Engineer: Which surface of the target does this minibinder cover? The target is the transcriptional regulator MraZ from Mycoplasmoides gallisepticum.

Target sequence: MFIGNYQHNIDPKGRLSIPSKLRSLIQDSVVLSRGLDGCLELRTNQEFENYANKFLSQSNNKQQNRNYKRLLFANSLTVEIDSANRILIPANFKKMANLSKEVVIIGMGDHIELWDINAYEQFNEANFDKFNELAESMDDDH

Starting binder: SDEEKRVILEEFKRIVMRAMGFSDPSVYDKYIAILKNLAKNNPDVRPEFEELIRLVEEMKREKLEEEAQ

This is the structural model for those sequences.
């Protein structure tokens, strides 16, 4: 279970070291994916398969399933972890998440999120309002 | 509605875990208060909300220890 909040720097070549507590839960590679909220996500191979199958089982529309699969796999890449516990984030993924230097690394239980620090701070400023709106939507359903 | 509640629970967890790394310690109390009310009002998913409350309370404790140093 991935837990914790860390801040590491991405180097000019696109390398990011994995925090040791998170690294201990990972084999030799991870699946890097585009996240839903402007971050990147890391999953083990098993967790990525579980995630992909979740889309398959939750959709009753074959075309919608096909589209989700296409987008998921088109926006995912297996990356190796090097002997210095770093991954290389390709330029297109860095651009997707606007990663420049400071990266916030968040354990999310079954995956890891990678955020540009400025994007994270902007997202976090709105975060409580989203939480309240979601809480109100749950009460309104009853 | 149970499936809808589980989707919403995942979103709550996502928001909580993202918010706790850099938030002011006083913000944790705001999240806890809302989660406690949701647990009270939704007994079918109360254990899930109670687990989130414990997670936020532990993060608050850790944040307060950091600021005391």
């Amino acid at each position: 279970m991935f837990i914790g909040n860390y801040q590491h720097n991405i180097d000019p070549k696109g390398r990011l070291s994995i925090p040791s507590k998170l690294r201990s839960l990972i084999q030799d590679s991870v699946v890097l994916s585009r996240g839903l909220d402007g971050c990147l996500e890391l999953r083990t191979n098993q967790e990525f398969e579980n995630y992909a199958n979740k889309f398959l089982s939750q959709s009753n529309n074959k075309q919608q399933n096909r589209n989700y699969k296409r987008l998921l796999f088109a926006n995912s890449l297996t990356v190796e972890i090097d002997s210095a516990n770093r991954i290389l984030i390709p330029a297109n993924f860095k651009k997707m998440a606007n990663l420049s230097k400071e990266v916030v690394i968040i354990g999310m239980g079954d995956h890891i999120e990678l955020w540009d620090i400025n994007a994270y701070e902007q997202f976090n400023e709105a975060n409580f309002d989203k939480f309240n709106e979601l809480a109100e939507s749950m009460d309104d359903d009853h | 509605s149970d499936e809808e509640k589980r989707v919403i629970l995942e979103e709550f967890k996502r928001i909580v875990m993202r918010a706790m790394g850099f938030s002011d310690p006083s913000v944790y109390d705001k999240y806890i208060a809302i989660l406690k009310n949701l647990a009270k009002n939704n007994p079918d998913v109360r254990p899930e909300f109670e687990e989130l409350i414990r997670l936020v309370e532990e993060m608050k404790r850790e944040k307060l220890e950091e600021e005391a140093q």

Analyst: It covers mainly a helical stretch near the target's C-terminus, including Phe128, Phe131, Leu134 and Met138, and reaches a neighboring patch around Met108 and Glu113. The binder's first two helices make most of the contacts. All structures and binding effects here are computed, not measured.

Engineer: What do F12Y and A19T do in the binder's first helix?

Analyst: Predicted binding is reduced. Binder Phe12 rests against target Phe131, Leu134 and Ala135, while Ala19 only grazes the target. The variant has no reliable placement, so its contacts can't be read. A hydroxyl may suit that nonpolar patch poorly, but either substitution could be responsible.

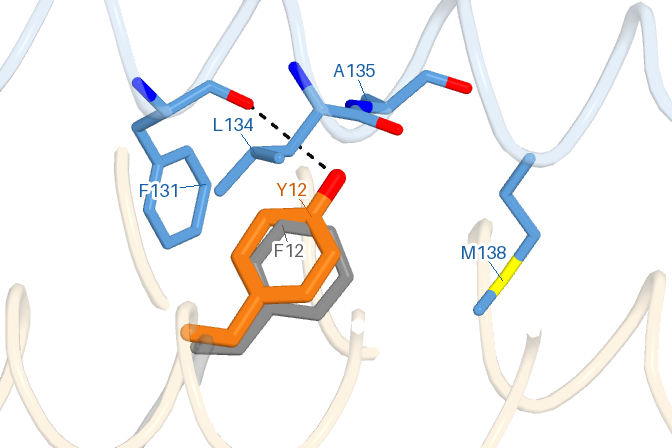
F12Y beside target Phe131, Leu134, Ala135 and Met138, with the old side chain gray, the new one orange and target residues blue. Only one of the repeated predictions is pictured each time, with dashes for its possible hydrogen bonds; the text follows the consensus of the predictions, so the two can differ.

Engineer: What about F12Y with K13M?

Analyst: The predicted effect is strongly negative, again without a dependable pose. Binder Lys13 has no steady contact to lose, so suspicion falls on the tyrosine shared by both variants, though it never appears alone.

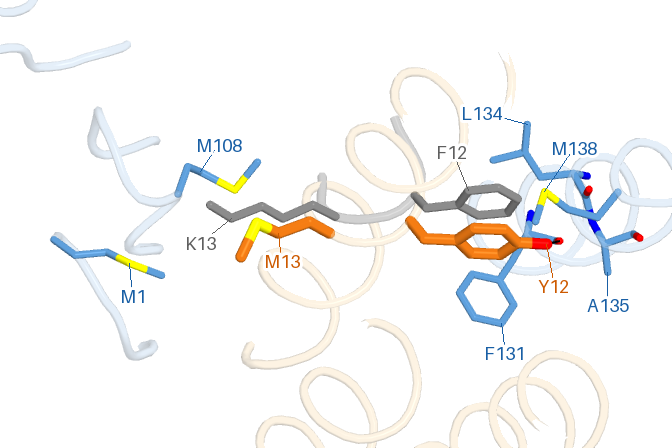
F12Y and K13M, with target residues including Phe131, Leu134 and Met138.

Engineer: And R14E with G21P, also in the first helix?

Analyst: Predicted binding is essentially unchanged. Binder Arg14 lies against target Met108, which glutamate only brushes, and position 21 stays marginal. Binder Met20 gains contacts with target Asn5, Val104 and Tyr120, while Arg18 loses its salt bridge to target Asp37. These shifts may offset each other, and the starting binder remains the working design.

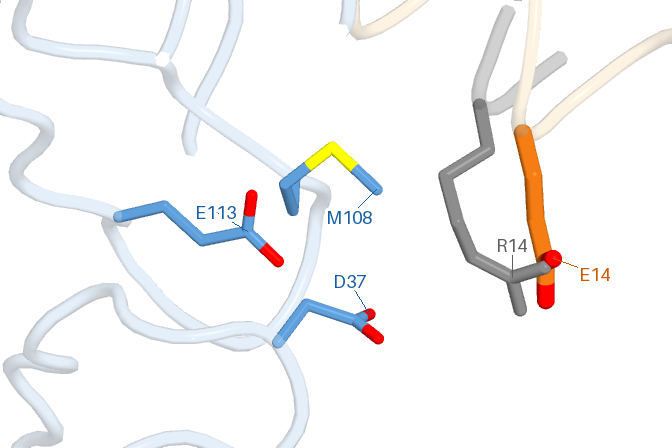
R14E near target Asp37, Met108 and Glu113.

Engineer: How does R18E fare with K30R in the second helix?

Analyst: The pair is computed to be unfavorable, and its placement is uncertain. Binder Arg18 forms salt bridges with target Asp37 and Glu113 and lies against Met108 and Phe123. Glutamate would bring like charges together, which seems a likelier cause than conservatively replacing binder Lys30 beside target Phe128.

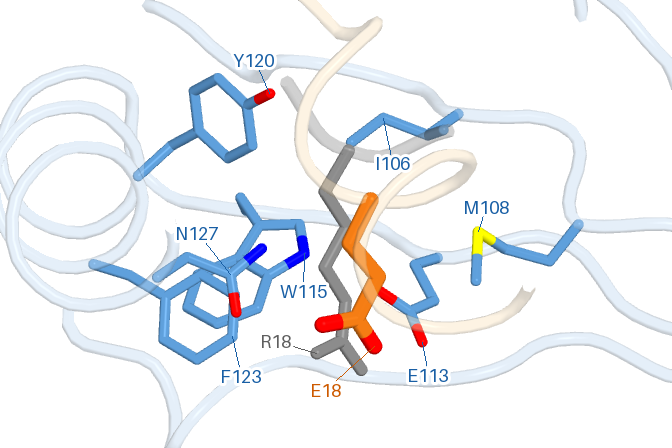
R18E among target Met108, Glu113, Trp115 and Phe123.

Engineer: What happens with E11D and R18A?

Analyst: Predicted binding is greatly reduced, with no trustworthy pose. Alanine offers neither the charge nor the reach of binder Arg18, so repulsion may not be the only problem with replacing it. Shortening binder Glu11, which touches target Leu134, could also contribute.

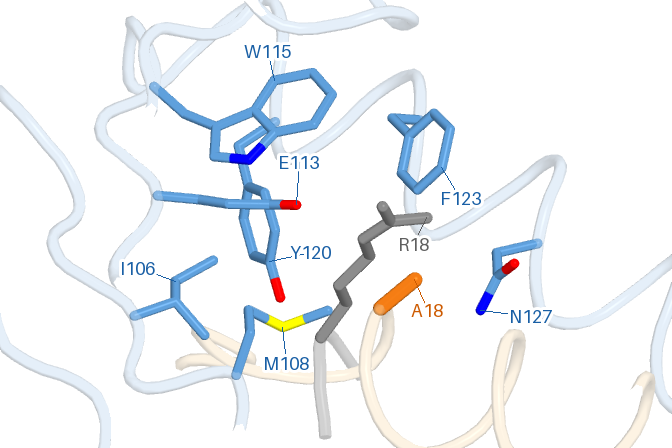
R18A among target Met108, Glu113, Trp115 and Phe123.

Engineer: What of S1V at the binder's N-terminus, with F22Y in the loop after the first helix?

Analyst: The predicted effect is about neutral, so the working design stays. Valine loses binder Ser1's faint contact with target His142. The ring at binder position 22 trades target Val104 for Asn124, a polar neighbor plausibly suited to tyrosine.

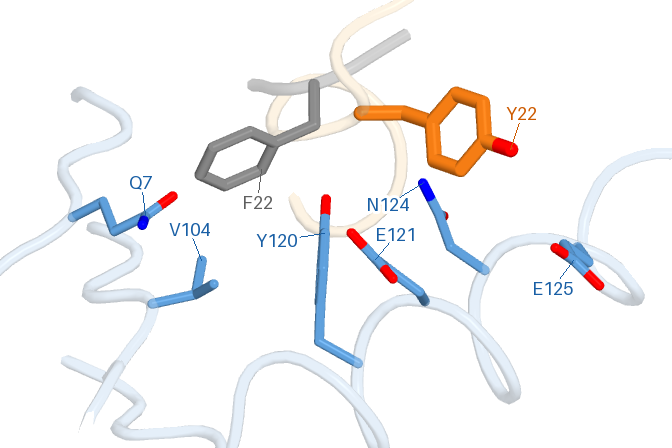
F22Y near target Val104, Tyr120 and Asn124.

Engineer: And F22Y with E67Q in the third helix?

Analyst: Predicted binding is improved, and this becomes the working design. Binder Tyr22 leaves target Val104 for Tyr120 and Asn124, and its backbone hydrogen-bonds to Tyr120. The backbones of binder Ala19 and Met20 bond to target Tyr120 and Asn5 respectively, and binder Lys63 also bonds to Asn5, though Lys5 loses target Met138. Position 67 makes no steady contact either way. Since F22Y with S1V is neutral, tyrosine can't take sole credit.

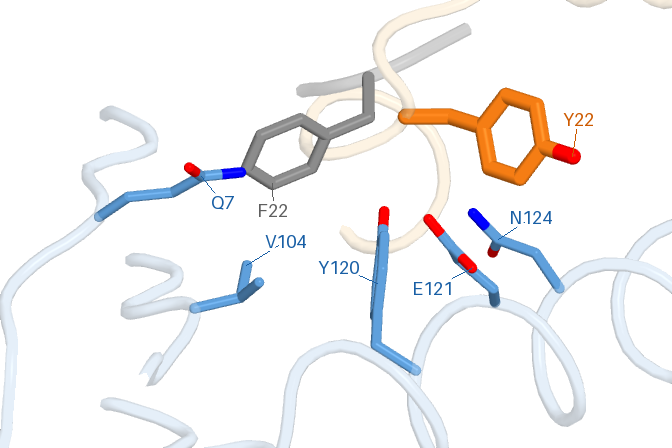
F22Y with target Val104, Tyr120, Glu121 and Asn124.

Engineer: What do L35F and L38Y do in the second helix?

Analyst: Their predicted effect is strongly negative. Binder Leu35 meets target Phe131, and Leu38 meets Ala135 and Met138. The variant can't be placed with confidence, but two bulky rings may well crowd a surface that leucines fit.

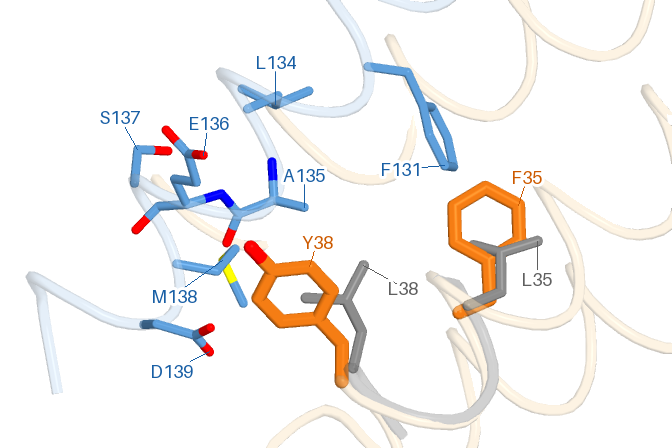
L35F and L38Y near target Phe131, Ala135 and Met138, with the variant laid onto the earlier design's pose.

Engineer: How about E4R and F12L in the first helix?

Analyst: Together they are computed to be favorable, and both enter the working design. Binder Glu4 has no steady partner, whereas arginine hydrogen-bonds to the backbone of target Ser137. Leu12 keeps target Phe131 and Leu134 but gives up Ala135 and Met138. Binder Lys5 regains Met138 and Asn42 bonds to target Asp139, while Ala19 loses its bond to target Tyr120. The smaller nonpolar side chain may help the helix settle, although the gain could come from arginine.

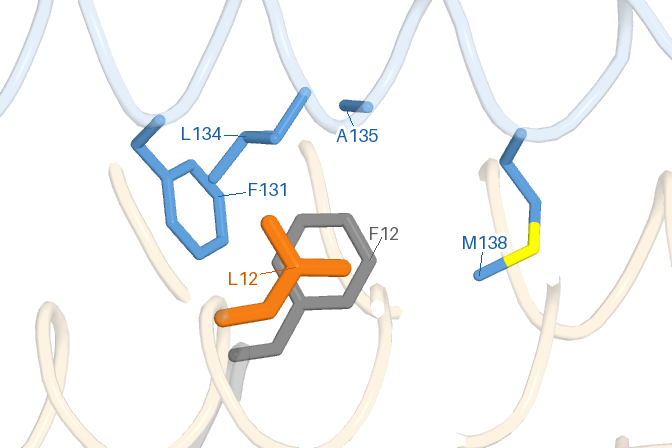
F12L against target Phe131, Leu134, Ala135 and Met138.

Engineer: What comes of S1R with E62D in the third helix?

Analyst: Predicted binding is reduced. Binder Ser1's backbone hydrogen bond to target Asp141 gives way to an arginine salt bridge with the same residue, and position 62 stays off the interface. These contacts don't explain the decline.

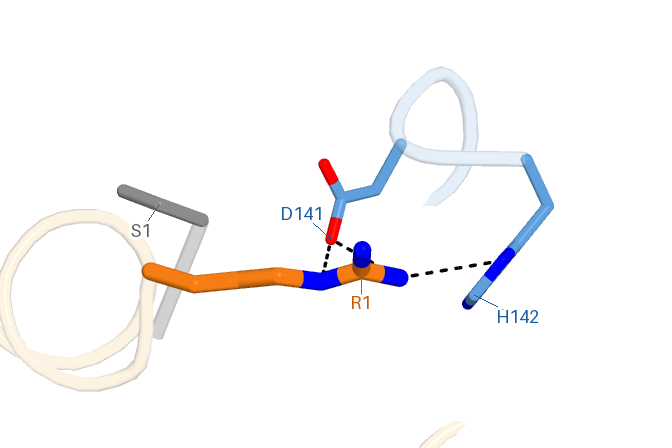
S1R beside target Asp141 and His142.

Engineer: And M20L with G21P, at the end of the first helix?

Analyst: The predicted effect is negative, and large. In the working design, the backbones of binder Met20 and Gly21 hydrogen-bond to target Asn5 and Tyr120 respectively. Both bonds vanish, although Pro21 and Tyr22 now touch Asn5. Proline restricts the backbone and has no amide hydrogen. Its earlier neutral showing comes in a design lacking those bonds, so context may matter, as may the leucine.

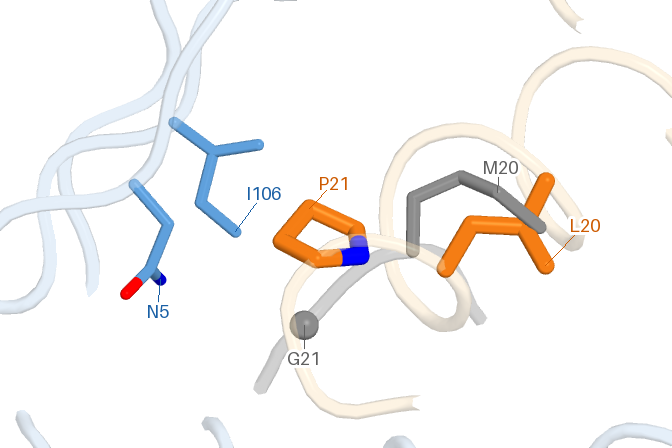
G21P and M20L near target Asn5 and Ile106, with the old binder laid onto the new pose.

Engineer: What do L12N and Y22R do?

Analyst: They are computed to be highly unfavorable. Binder Asn12 still meets target Phe131 and Leu134, and Arg22 still meets target Tyr120, but the backbone bonds from binder Met20 and Gly21 disappear. Contact alone says little about fit: a polar amide is probably costly against that greasy patch, and arginine may support the loop less well than a ring.

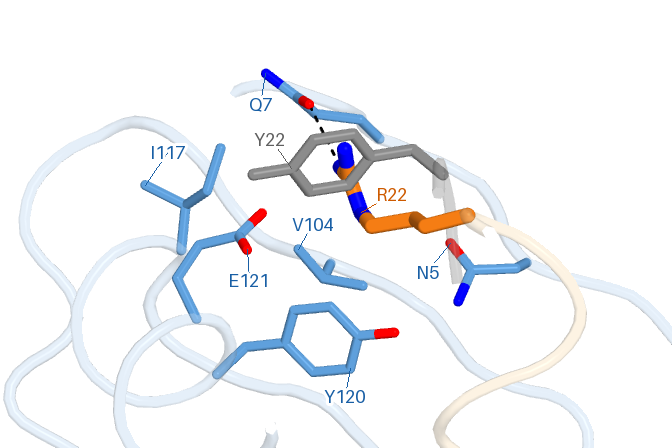
Y22R near target Asn5, Val104, Tyr120 and Glu121.

Engineer: What about K30L and I34V in the second helix?

Analyst: Predicted binding is reduced. Both binder positions keep target Phe128, and Val34 keeps Phe131, yet the backbone bonds from binder Met20 and Gly21 are lost here too. Valine may fill the space less well, and leucine removes a charge near target Glu125, but the two effects can't be separated.

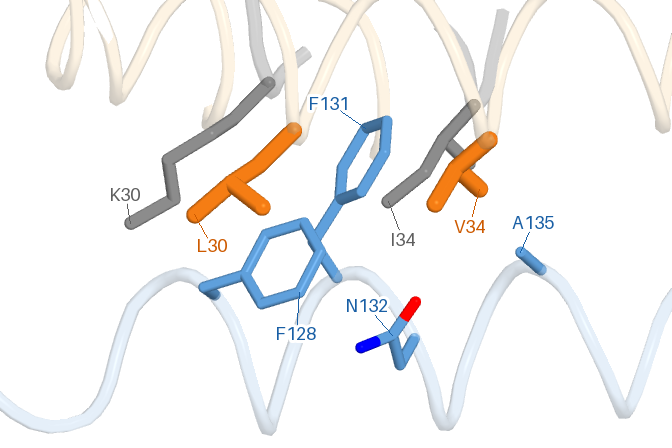
I34V and K30L against target Phe128 and Phe131.

Engineer: And N42K in the loop after the second helix, with F49M in the third?

Analyst: The predicted effect is negative. Binder Asn42 touches target Met138 and hydrogen-bonds to Asp139, whereas lysine merely touches Asp139, despite its opposite charge. Met49 loses the phenylalanine's contact with Met138, and binder Arg4 loses its bond to target Ser137. Binder Leu9 and Val45 move against Met138, apparently without making up the difference.

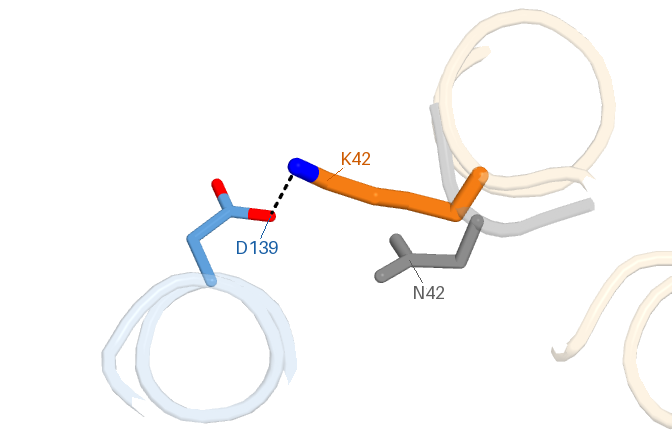
N42K beside target Asp139, with the old binder laid onto the new pose.

Engineer: How does R14K fare with N42Y?

Analyst: This variant is computed to be unfavorable. Binder Lys14 sits closer against target Met108 than the arginine does, and Tyr42 keeps target Met138 while bonding to both the side chain and backbone of Asp139. However, binder Glu11 loses target Leu134, and Met20 loses target Asn5. The local gains may come at the expense of the overall fit.

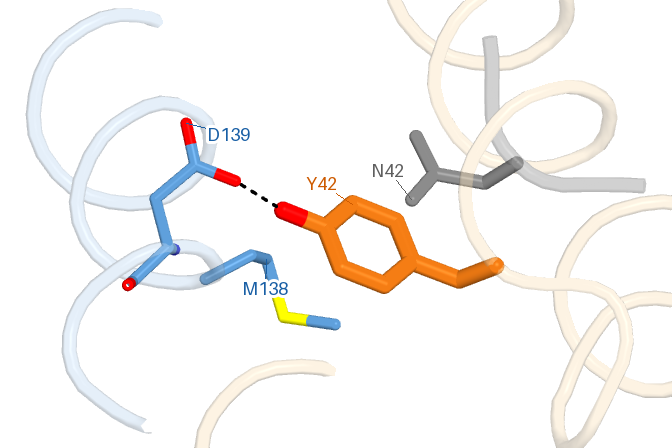
N42Y with target Met138 and Asp139.

Engineer: What do K30R and K36Q do in the second helix?

Analyst: The predicted effect is positive, and both join the working design. Binder Arg30 keeps lysine's contact with target Phe128 and adds a hydrogen bond to Asn124 and a salt bridge to Glu125, which its broad guanidinium group is suited to span. Binder Tyr22 also bonds to the backbone of target Tyr120. Position 36 has no steady contact, so arginine is the likelier contributor. That also points toward R18E as the trouble in the earlier pairing with K30R.

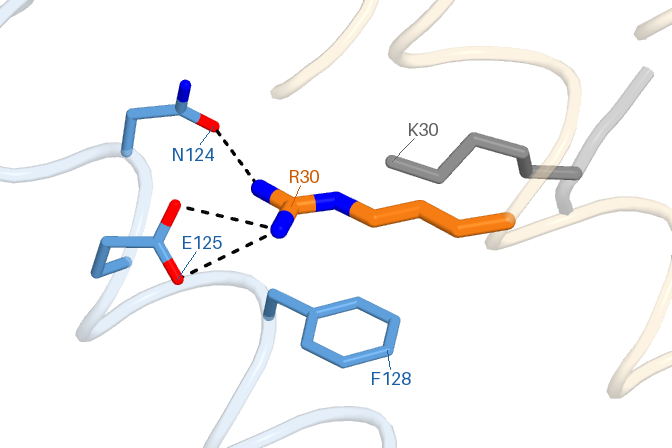
K30R with target Asn124, Glu125 and Phe128.

Engineer: And R18E with M20L?

Analyst: Predicted binding is sharply reduced, and the binder shifts position. Binder Arg18 pairs with target Glu113, bonds to Tyr120 and Asn127, and lies against Met108, Trp115 and Phe123. Glutamate keeps none of this, and Leu20 loses the bond to target Asn5. Binder Ile15 also leaves target Asn127. Losing Arg18 plausibly drives the shift, though M20L appears in another poor variant too.

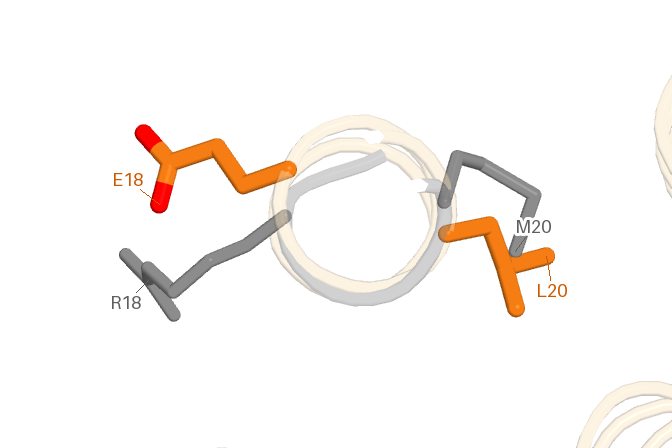
R18E and M20L, with the old binder laid onto the new pose and no target residue close enough to be drawn.

Engineer: Which design is best overall?

Analyst: The one carrying E4R, F12L, F22Y, K30R, K36Q and E67Q. Its predicted binding is greatly improved over the start, and its interface is modelled with confidence.

Final binder: SDERKRVILEELKRIVMRAMGYSDPSVYDRYIAILQNLAKNNPDVRPEFEELIRLVEEMKREKLEEQAQ

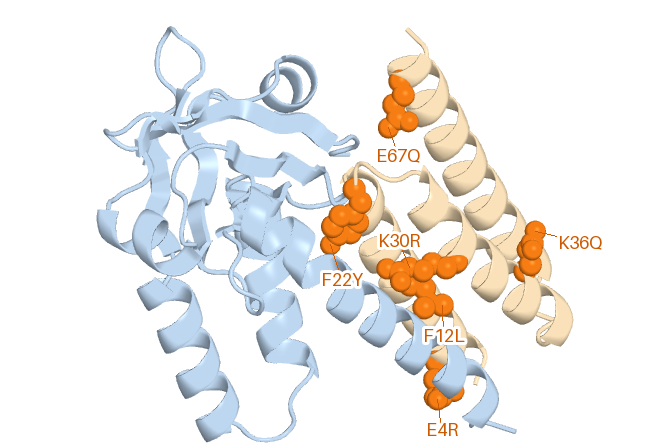
The final complex, with the target pale blue, the binder pale orange and side chains that differ from the start as orange spheres.

Engineer: So what does this target want from a binder?

Analyst: The predictions favor a nonpolar core with well-placed polar partners around it. Binder Ile8, Leu12, Ile15, Val16, Tyr31, Ile34, Leu35, Leu38 and Phe49 cover the target's face from Phe128 to Met138. Binder Arg18 supplies a long, positive side chain for target Glu113 and its aromatic neighbors. Around the rim, the favored design has Arg30 at target Asn124 and Glu125, Tyr22 at Tyr120, Arg4 at Ser137 and Asn42 at Asp139, with the backbone of Met20 and Gly21 free to hydrogen-bond.

Because the substitutions come in pairs, the cautions are inferences. The predictions argue against replacing binder Arg18, putting tyrosine or asparagine at position 12, placing rings at both 35 and 38, or disturbing the backbone bonds at 20 and 21. They favor a new contact at the rim when the rest of the interface stays seated.